# Side-chain substitutions in a minibinder against a sigma-70 region 4 protein

The target is an RNA polymerase sigma-70 region 4 domain-containing protein from Micrococcaceae.

Target sequence: MTLHVTAVRDGRFWFVTSDDIENFYTQARNLAEIPVMARDLASQLTGRPESDFNVEVSIDTPEVTAHLLEAAALAAKAEELKAESARERRAAALVLRRQGVTVRDIGTVLGVSHQRAQQLVSR

Starting binder sequence: SVEEIARAIGEEAQKVIEANDWDVLPDFFEDLRSLLQSLKEEGHPDFKLIAKIASIAFGTAYRAIKAN

Predicted complex (target, then binder):
């Protein structure tokens, strides 16, 4: 039987619950102990041997998860803004190229090396 | 007797709830585990009922501390 348990950090221990068995409440000092503690309780409550249970652990850290999701969203937005900035710099370089401005002077206007200015207009 | 065991478990749960201290809860858990181990070794006829009562008492104490 697969036993799904959820671990929450409260105090200095992991508090462990499951919806698969009624009245399933246990604790563990560390994450590695959770399967052992869960099988022990499952055996006590059901009368089945501990070997009948395969434990799947989910860690419920919603505040941590929320921060990680926000960080990922900000990183994605930053990449989008960088791409937009790069497109505008290329557009600026191409305006100057159409006016006959030298690659050296394009680099000066854009604040980049002449080699970088060449890259912007050679597309 | 189941009634005497259940009363003892309930009294300890009440003390844990009144202490309202996360550090007391692990000690209560270990006391319950030791009790259940002893009852299992002696083949107590009401072991499963007492195990359920103990688990409910632990969950109740946890929820009470968390709510405060």
């Amino acid at each position: 039987m697969t036993l799904h348990v959820t671990a929450v950090r409260d105090g200095r221990f992991w508090f462990v619950t499951s919806d698969d068995i009624e009245n399933f409440y246990t604790q563990a000092r560390n994450l590695a102990e959770i399967p052992v503690m869960a099988r022990d309780l499952a055996s006590q409550l059901t009368g089945r041997p501990e070997s009948d249970f395969n434990v799947e652990v989910s860690i419920d850290t919603p505040e941590v998860t929320a921060h990680l999701l926000e960080a990922a969203a900000l990183a994605a937005k930053a990449e989008e803004l960088k791409a937009e900035s790069a497109r505008e710099r290329r557009a600026a370089a191409l305006v100057l190229r159409r006016q006959g401005v030298t690659v050296r002077d394009i680099g000066t206007v854009l604040g980049v090396s002449h080699q970088r200015a060449q890259q912007l207009v050679s597309r | 007797s189941v009634e005497e065991i259940a009363r003892a478990i309930g009294e300890e749960a009440q003390k844990v709830i009144e202490a309202n201290d996360w550090d007391v809860l692990p000690d209560f858990f270990e006391d319950l585990r030791s009790l259940l181990q002893s009852l299992k070794e002696e083949g107590h006829p009401d072991f499963k009922l007492i195990a359920k009562i103990a688990s409910i008492a632990f969950g109740t104490a946890y929820r009470a501390i968390k709510a405060n």

All structures and binding effects described here are computed rather than measured, and may be mistaken.

## 1. S to L at position 55

Against the target, the variant with S to L at position 55 shows a large loss in predicted affinity relative to the starting design, which remains the reference. In the binder's third helix, S55 hydrogen-bonds to the backbone of target N23 and Y25. With leucine, the binder cannot be placed reliably on the target. Leucine has no hydroxyl to make these bonds and is probably too bulky to sit so near the target's main chain.

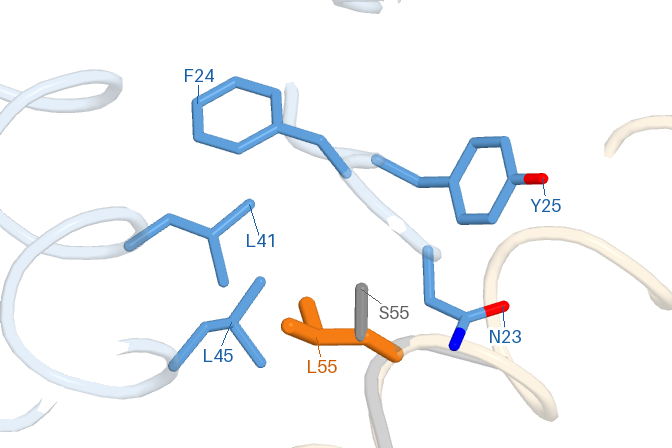
S to L at position 55, overlaid on the earlier design's pose, with the old side chain gray, the new one orange and target N23, F24, Y25, L41 and L45 blue. Each close-up shows one of several predicted models, with close polar atoms joined by dashes; some don't hold up in repeat predictions, and the text doesn't count them.

## 2. F to H at position 29

F to H at position 29 is predicted to strengthen binding to the target. In the binder's second helix, F29 rests against target T26, Q27 and M37. Histidine gives up M37, stays against Q27 and forms a hydrogen bond to T26. A ring bearing polar nitrogens appears to suit these polar strand residues better than a hydrocarbon ring does. This variant becomes the reference.

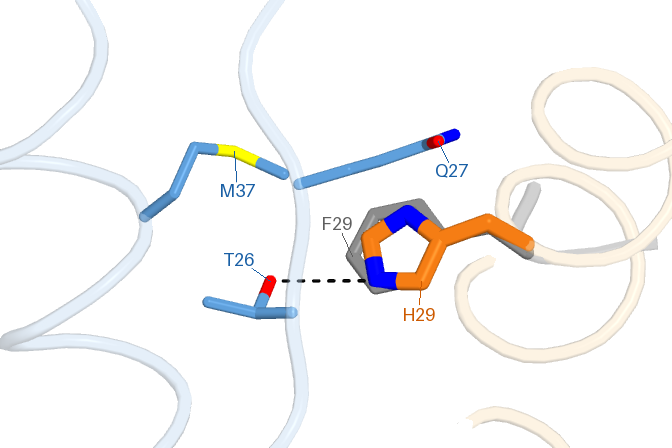
F to H at position 29, with target T26, Q27 and M37.

## 3. K to Q at position 48

In essence, K to Q at position 48 pushes predicted binding upward. The lysine, in the binder's third helix, lies against target T46, whereas glutamine hydrogen-bonds to the backbone of target L45, near the end of a helix. Backbone groups at helix ends often lack partners, which may explain the value of an amide here. The substitution is carried forward alongside H29.

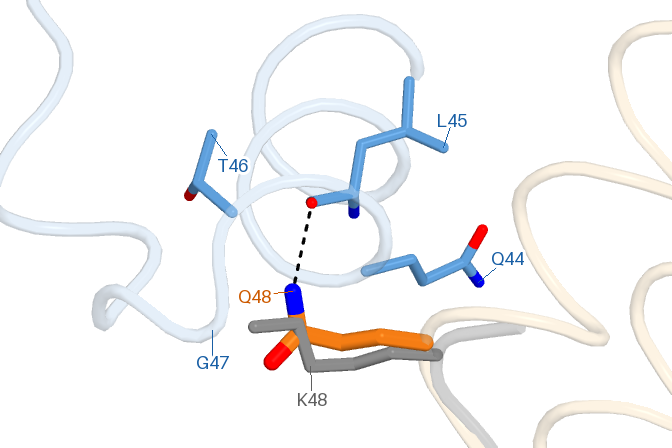
K to Q at position 48, with target Q44, L45, T46 and G47.

## 4. F to S at position 58

Carrying F to S at position 58, the binder is expected to be far weaker than the reference. From the binder's third helix, F58 contacts target F15, Y25, T26 and Q27, and the serine variant has no dependable bound arrangement. Serine is presumably too small to cover this partly aromatic strand surface. F58 is retained.

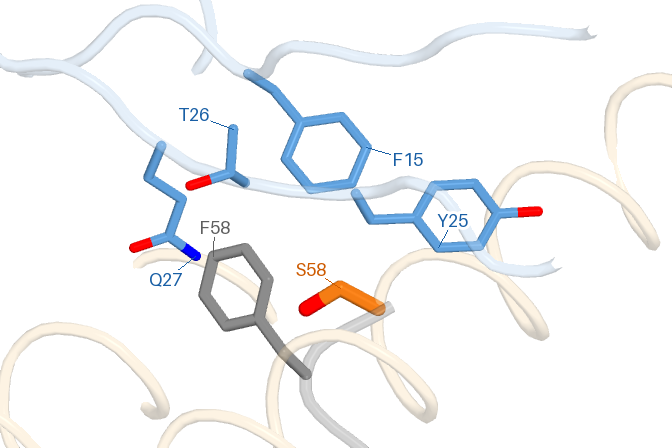
F to S at position 58, with target F15, Y25, T26 and Q27.

## 5. P to F at position 26

The variant with P to F at position 26 shows a gain in computed affinity for the target. Proline, in the binder's second helix, touches target F13 and Q27. Phenylalanine keeps both and reaches target R29, while its backbone hydrogen-bonds to Q27. The gain may come from the larger aromatic surface, from restoring the backbone NH that proline lacks, or from both. F26 joins H29 and Q48 in the reference.

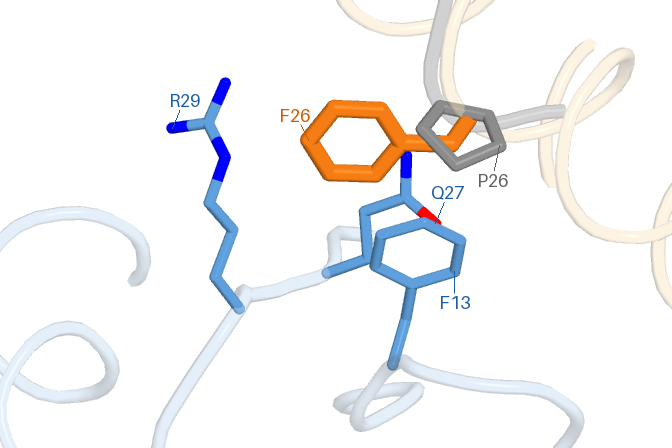
P to F at position 26, with target F13, Q27 and R29.

## 6. Y to L at position 62

Y to L at position 62 greatly weakens modelled binding to the target. In the binder's third helix, Y62 lies against target D10 and F15 and hydrogen-bonds to D10. Leucine keeps only the F15 contact, and a new contact between binder W22 and target F13 does not compensate. Hydrophobic packing alone seems insufficient where tyrosine can also reach a carboxylate, and Y62 stays.

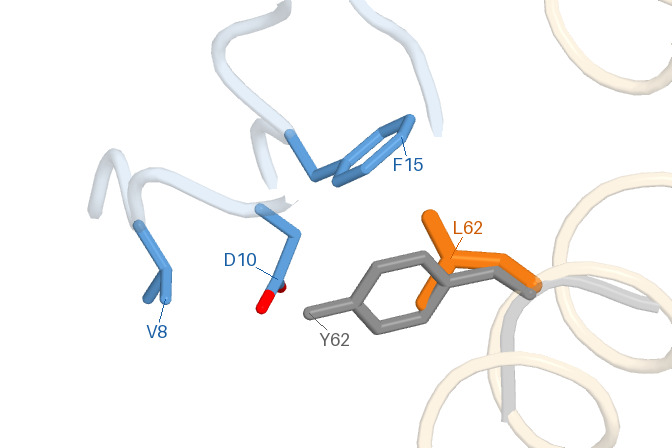
Y to L at position 62, with target V8, D10 and F15.

## 7. W to Q at position 22

Put simply, W to Q at position 22 drives predicted binding sharply downward. The tryptophan, in the binder's second helix, covers target D10 and G11, where a strand runs into a loop. Glutamine trades this packing for a hydrogen bond to D10. A broad, flat ring probably fits the backbone exposed at glycine in a way that a flexible amide cannot. The reference keeps W22.

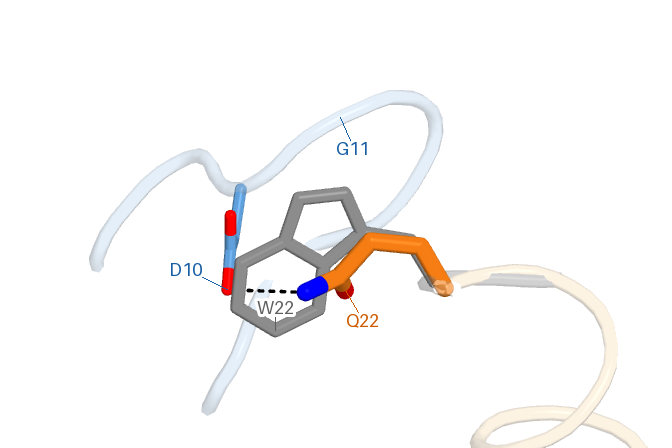
W to Q at position 22, with target D10 and G11.

## 8. K to A at position 66

With K to A at position 66, the binder is predicted to be weaker than the reference. Near the end of the binder's third helix, K66 forms a salt bridge with target D10, while alanine makes no persistent contact with the target. Loss of the charge pair is the likely cause, although the penalty is smaller than for the substitutions at positions 22 and 62. K66 is retained.

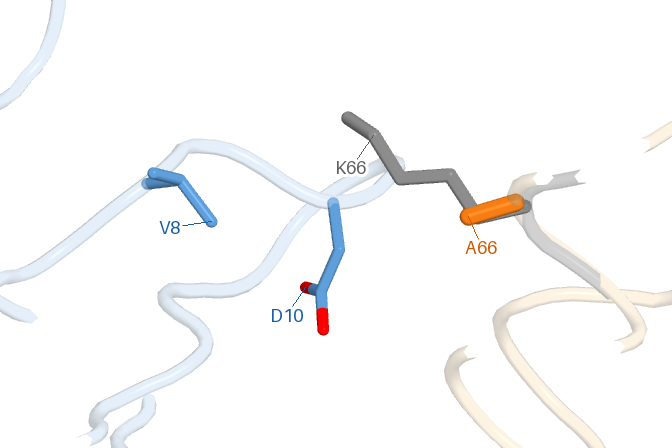
K to A at position 66, with target V8 and D10.

## 9. D to E at position 23

Assessed against the target, the variant with D to E at position 23 shows essentially no change in predicted affinity. In the binder's second helix, D23 forms a salt bridge with target R12. The longer glutamate preserves it and adds packing against target R12 and F13. The shared negative charge thus seems to matter more than reach, and the reference keeps D23.

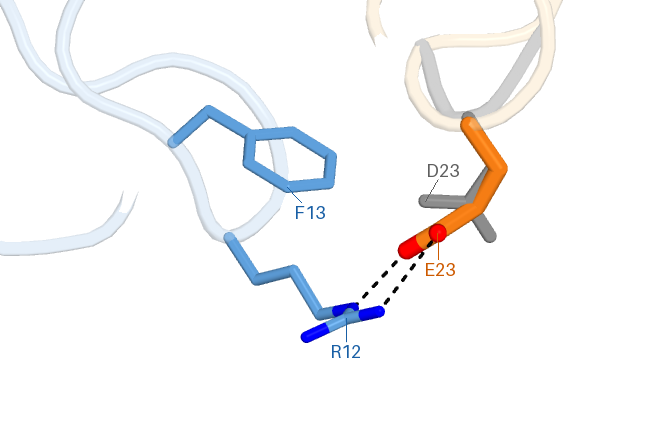
D to E at position 23, with target R12 and F13.

## 10. F to W at position 58

F to W at position 58 is computed to weaken binding severely. Tryptophan meets the same target residues as phenylalanine, namely F15, Y25, T26 and Q27, so the contacts do not explain the loss. Read together with the serine variant, the result suggests a site closely matched to a phenyl ring, tolerating neither a much smaller nor a larger side chain. F58 again stays.

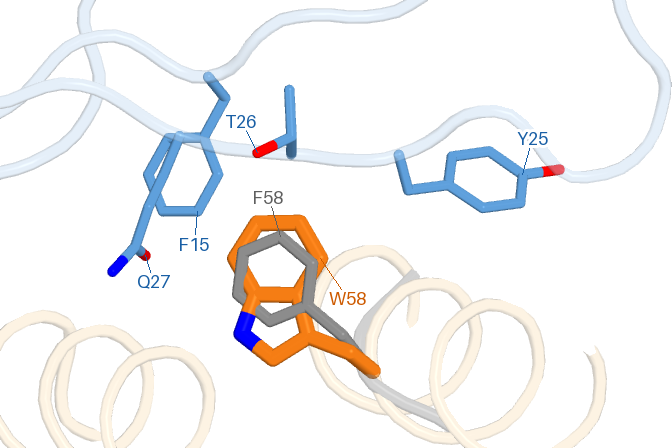
F to W at position 58, with target F15, Y25, T26 and Q27.

## 11. G to V at position 59

On balance, G to V at position 59 moves predicted binding in neither direction. Glycine, in the binder's third helix, only grazes target Y25. Valine settles against that residue, but binder S55 loses its hydrogen bond to the Y25 backbone, and binder R63 also loses its bond to Y25. The added packing may offset the lost bonds. The substitution is not carried forward.

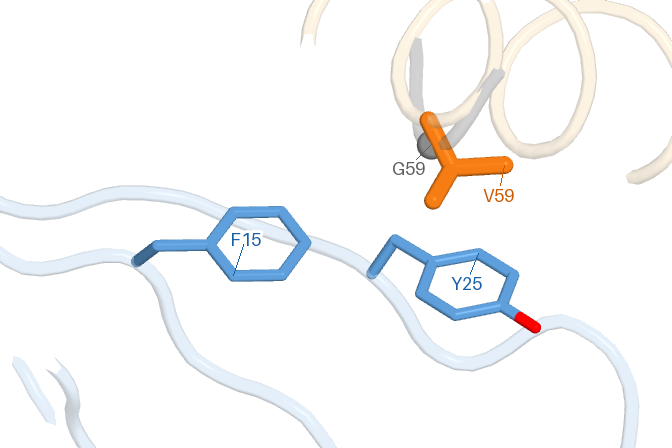
G to V at position 59, with target F15 and Y25.

## 12. K to E at position 52

Carrying K to E at position 52, the binder is expected to bind much as the reference does. In the binder's third helix, K52 has only marginal contact with target N23 and L45. Glutamate reverses the charge and hydrogen-bonds to N23, but a bond to this loop residue may be worth little more than the bonds to water it replaces. The reference is unchanged.

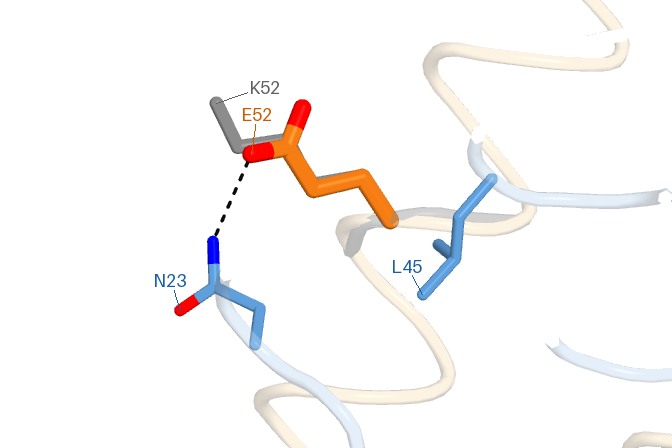
K to E at position 52, with target N23 and L45.

## 13. G to D at position 59

The variant with G to D at position 59 shows no appreciable change in computed affinity. Like valine, aspartate makes fuller contact with target Y25 than glycine does, and the hydrogen bond from binder R63 to Y25 disappears. Nonpolar and charged side chains alike appear to exchange one interaction with Y25 for another. G59 remains.

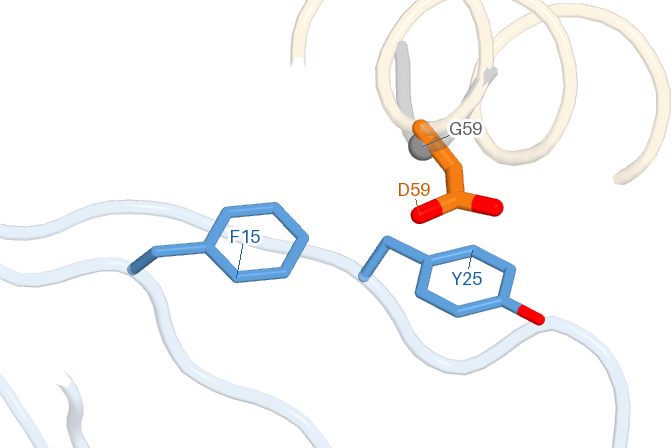
G to D at position 59, with target F15 and Y25.

## 14. A to N at position 51

A to N at position 51 greatly weakens predicted binding to the target. Alanine, in the binder's third helix, sits against Q44 of the target helix. Asparagine hydrogen-bonds to the Q44 backbone, and binder Q48 switches its bond from the backbone of target L45 to that of Q44. Binder S55 also loses its bond to the backbone of target Y25. The larger side chain plausibly disturbs the seating of the helix, and A51 is retained.

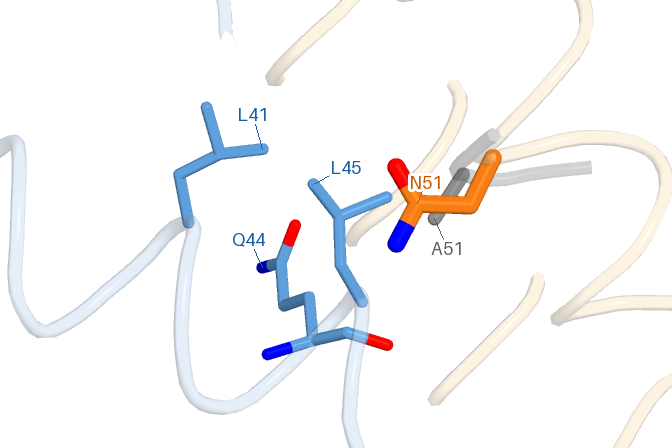
A to N at position 51, with target L41, Q44 and L45.

## 15. K to T at position 52

In effect, K to T at position 52 leaves modelled binding where it was. Threonine rests against target N23, whereas lysine merely brushes N23 and L45. As with glutamate, closer contact with this loop residue brings no evident benefit, and the reference keeps K52.

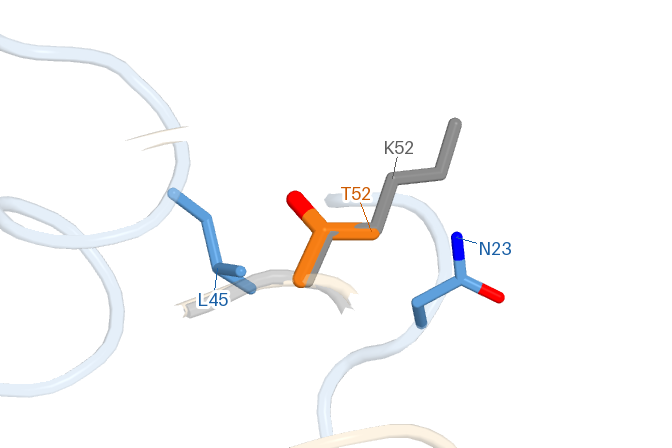
K to T at position 52, with target N23 and L45.

## 16. K to Q at position 52

Bearing K to Q at position 52, the binder is predicted to be about as strong as the reference. Glutamine, like lysine, scarcely reaches target N23 and L45. Since positive, negative and neutral side chains all fare alike, this position probably lies at the margin of the interface. The substitution is not adopted.

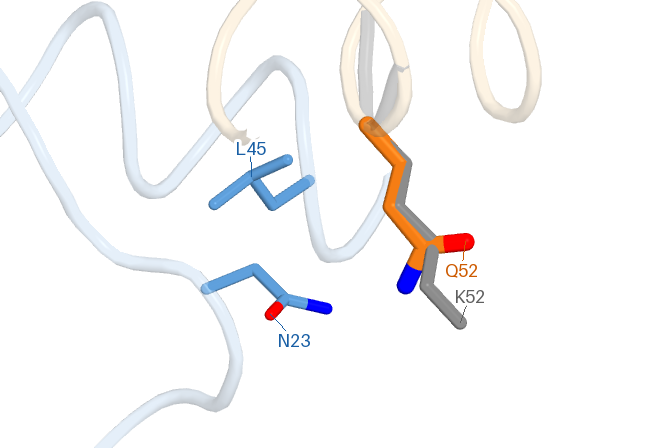
K to Q at position 52, with target N23 and L45.

## The best design and the preferences of the target

The best design combines P to F at position 26, F to H at position 29 and K to Q at position 48. It is predicted to bind far better than the starting design, and its interface is modelled with confidence.

Best binder sequence: SVEEIARAIGEEAQKVIEANDWDVLFDFHEDLRSLLQSLKEEGHPDFQLIAKIASIAFGTAYRAIKAN

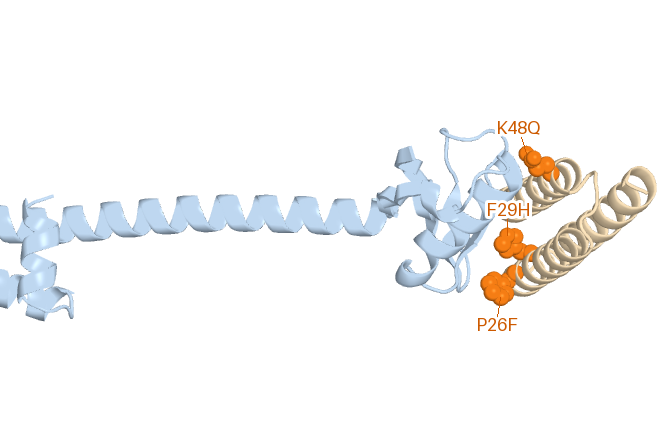
The whole final complex, with the target pale blue, the binder pale orange and the side chains that differ from the start as orange spheres.

The predictions favor aromatic binder residues over the target's strands and adjoining loops: phenylalanine at position 58 against F15 and Y25 to Q27, phenylalanine at position 26 against F13, Q27 and R29, and tryptophan at position 22 over D10 and G11. They also favor well-placed polar groups, with binder Y62 and K66 engaging target D10, binder H29 bonding to target T26, and binder Q48 and S55 bonding to the target backbone. Either acidic residue serves at position 23, opposite target R12, while positions 52 and 59 accept the alternatives tested without benefit.

The predictions disfavor extra bulk at binder A51 and S55, a much smaller or a larger residue at position 58, loss of the rings at positions 22 and 62, and removal of the lysine at position 66. A new hydrogen bond is not enough in itself, and appears to be a poor exchange when it costs the packing of W22 or disturbs the close fit around A51.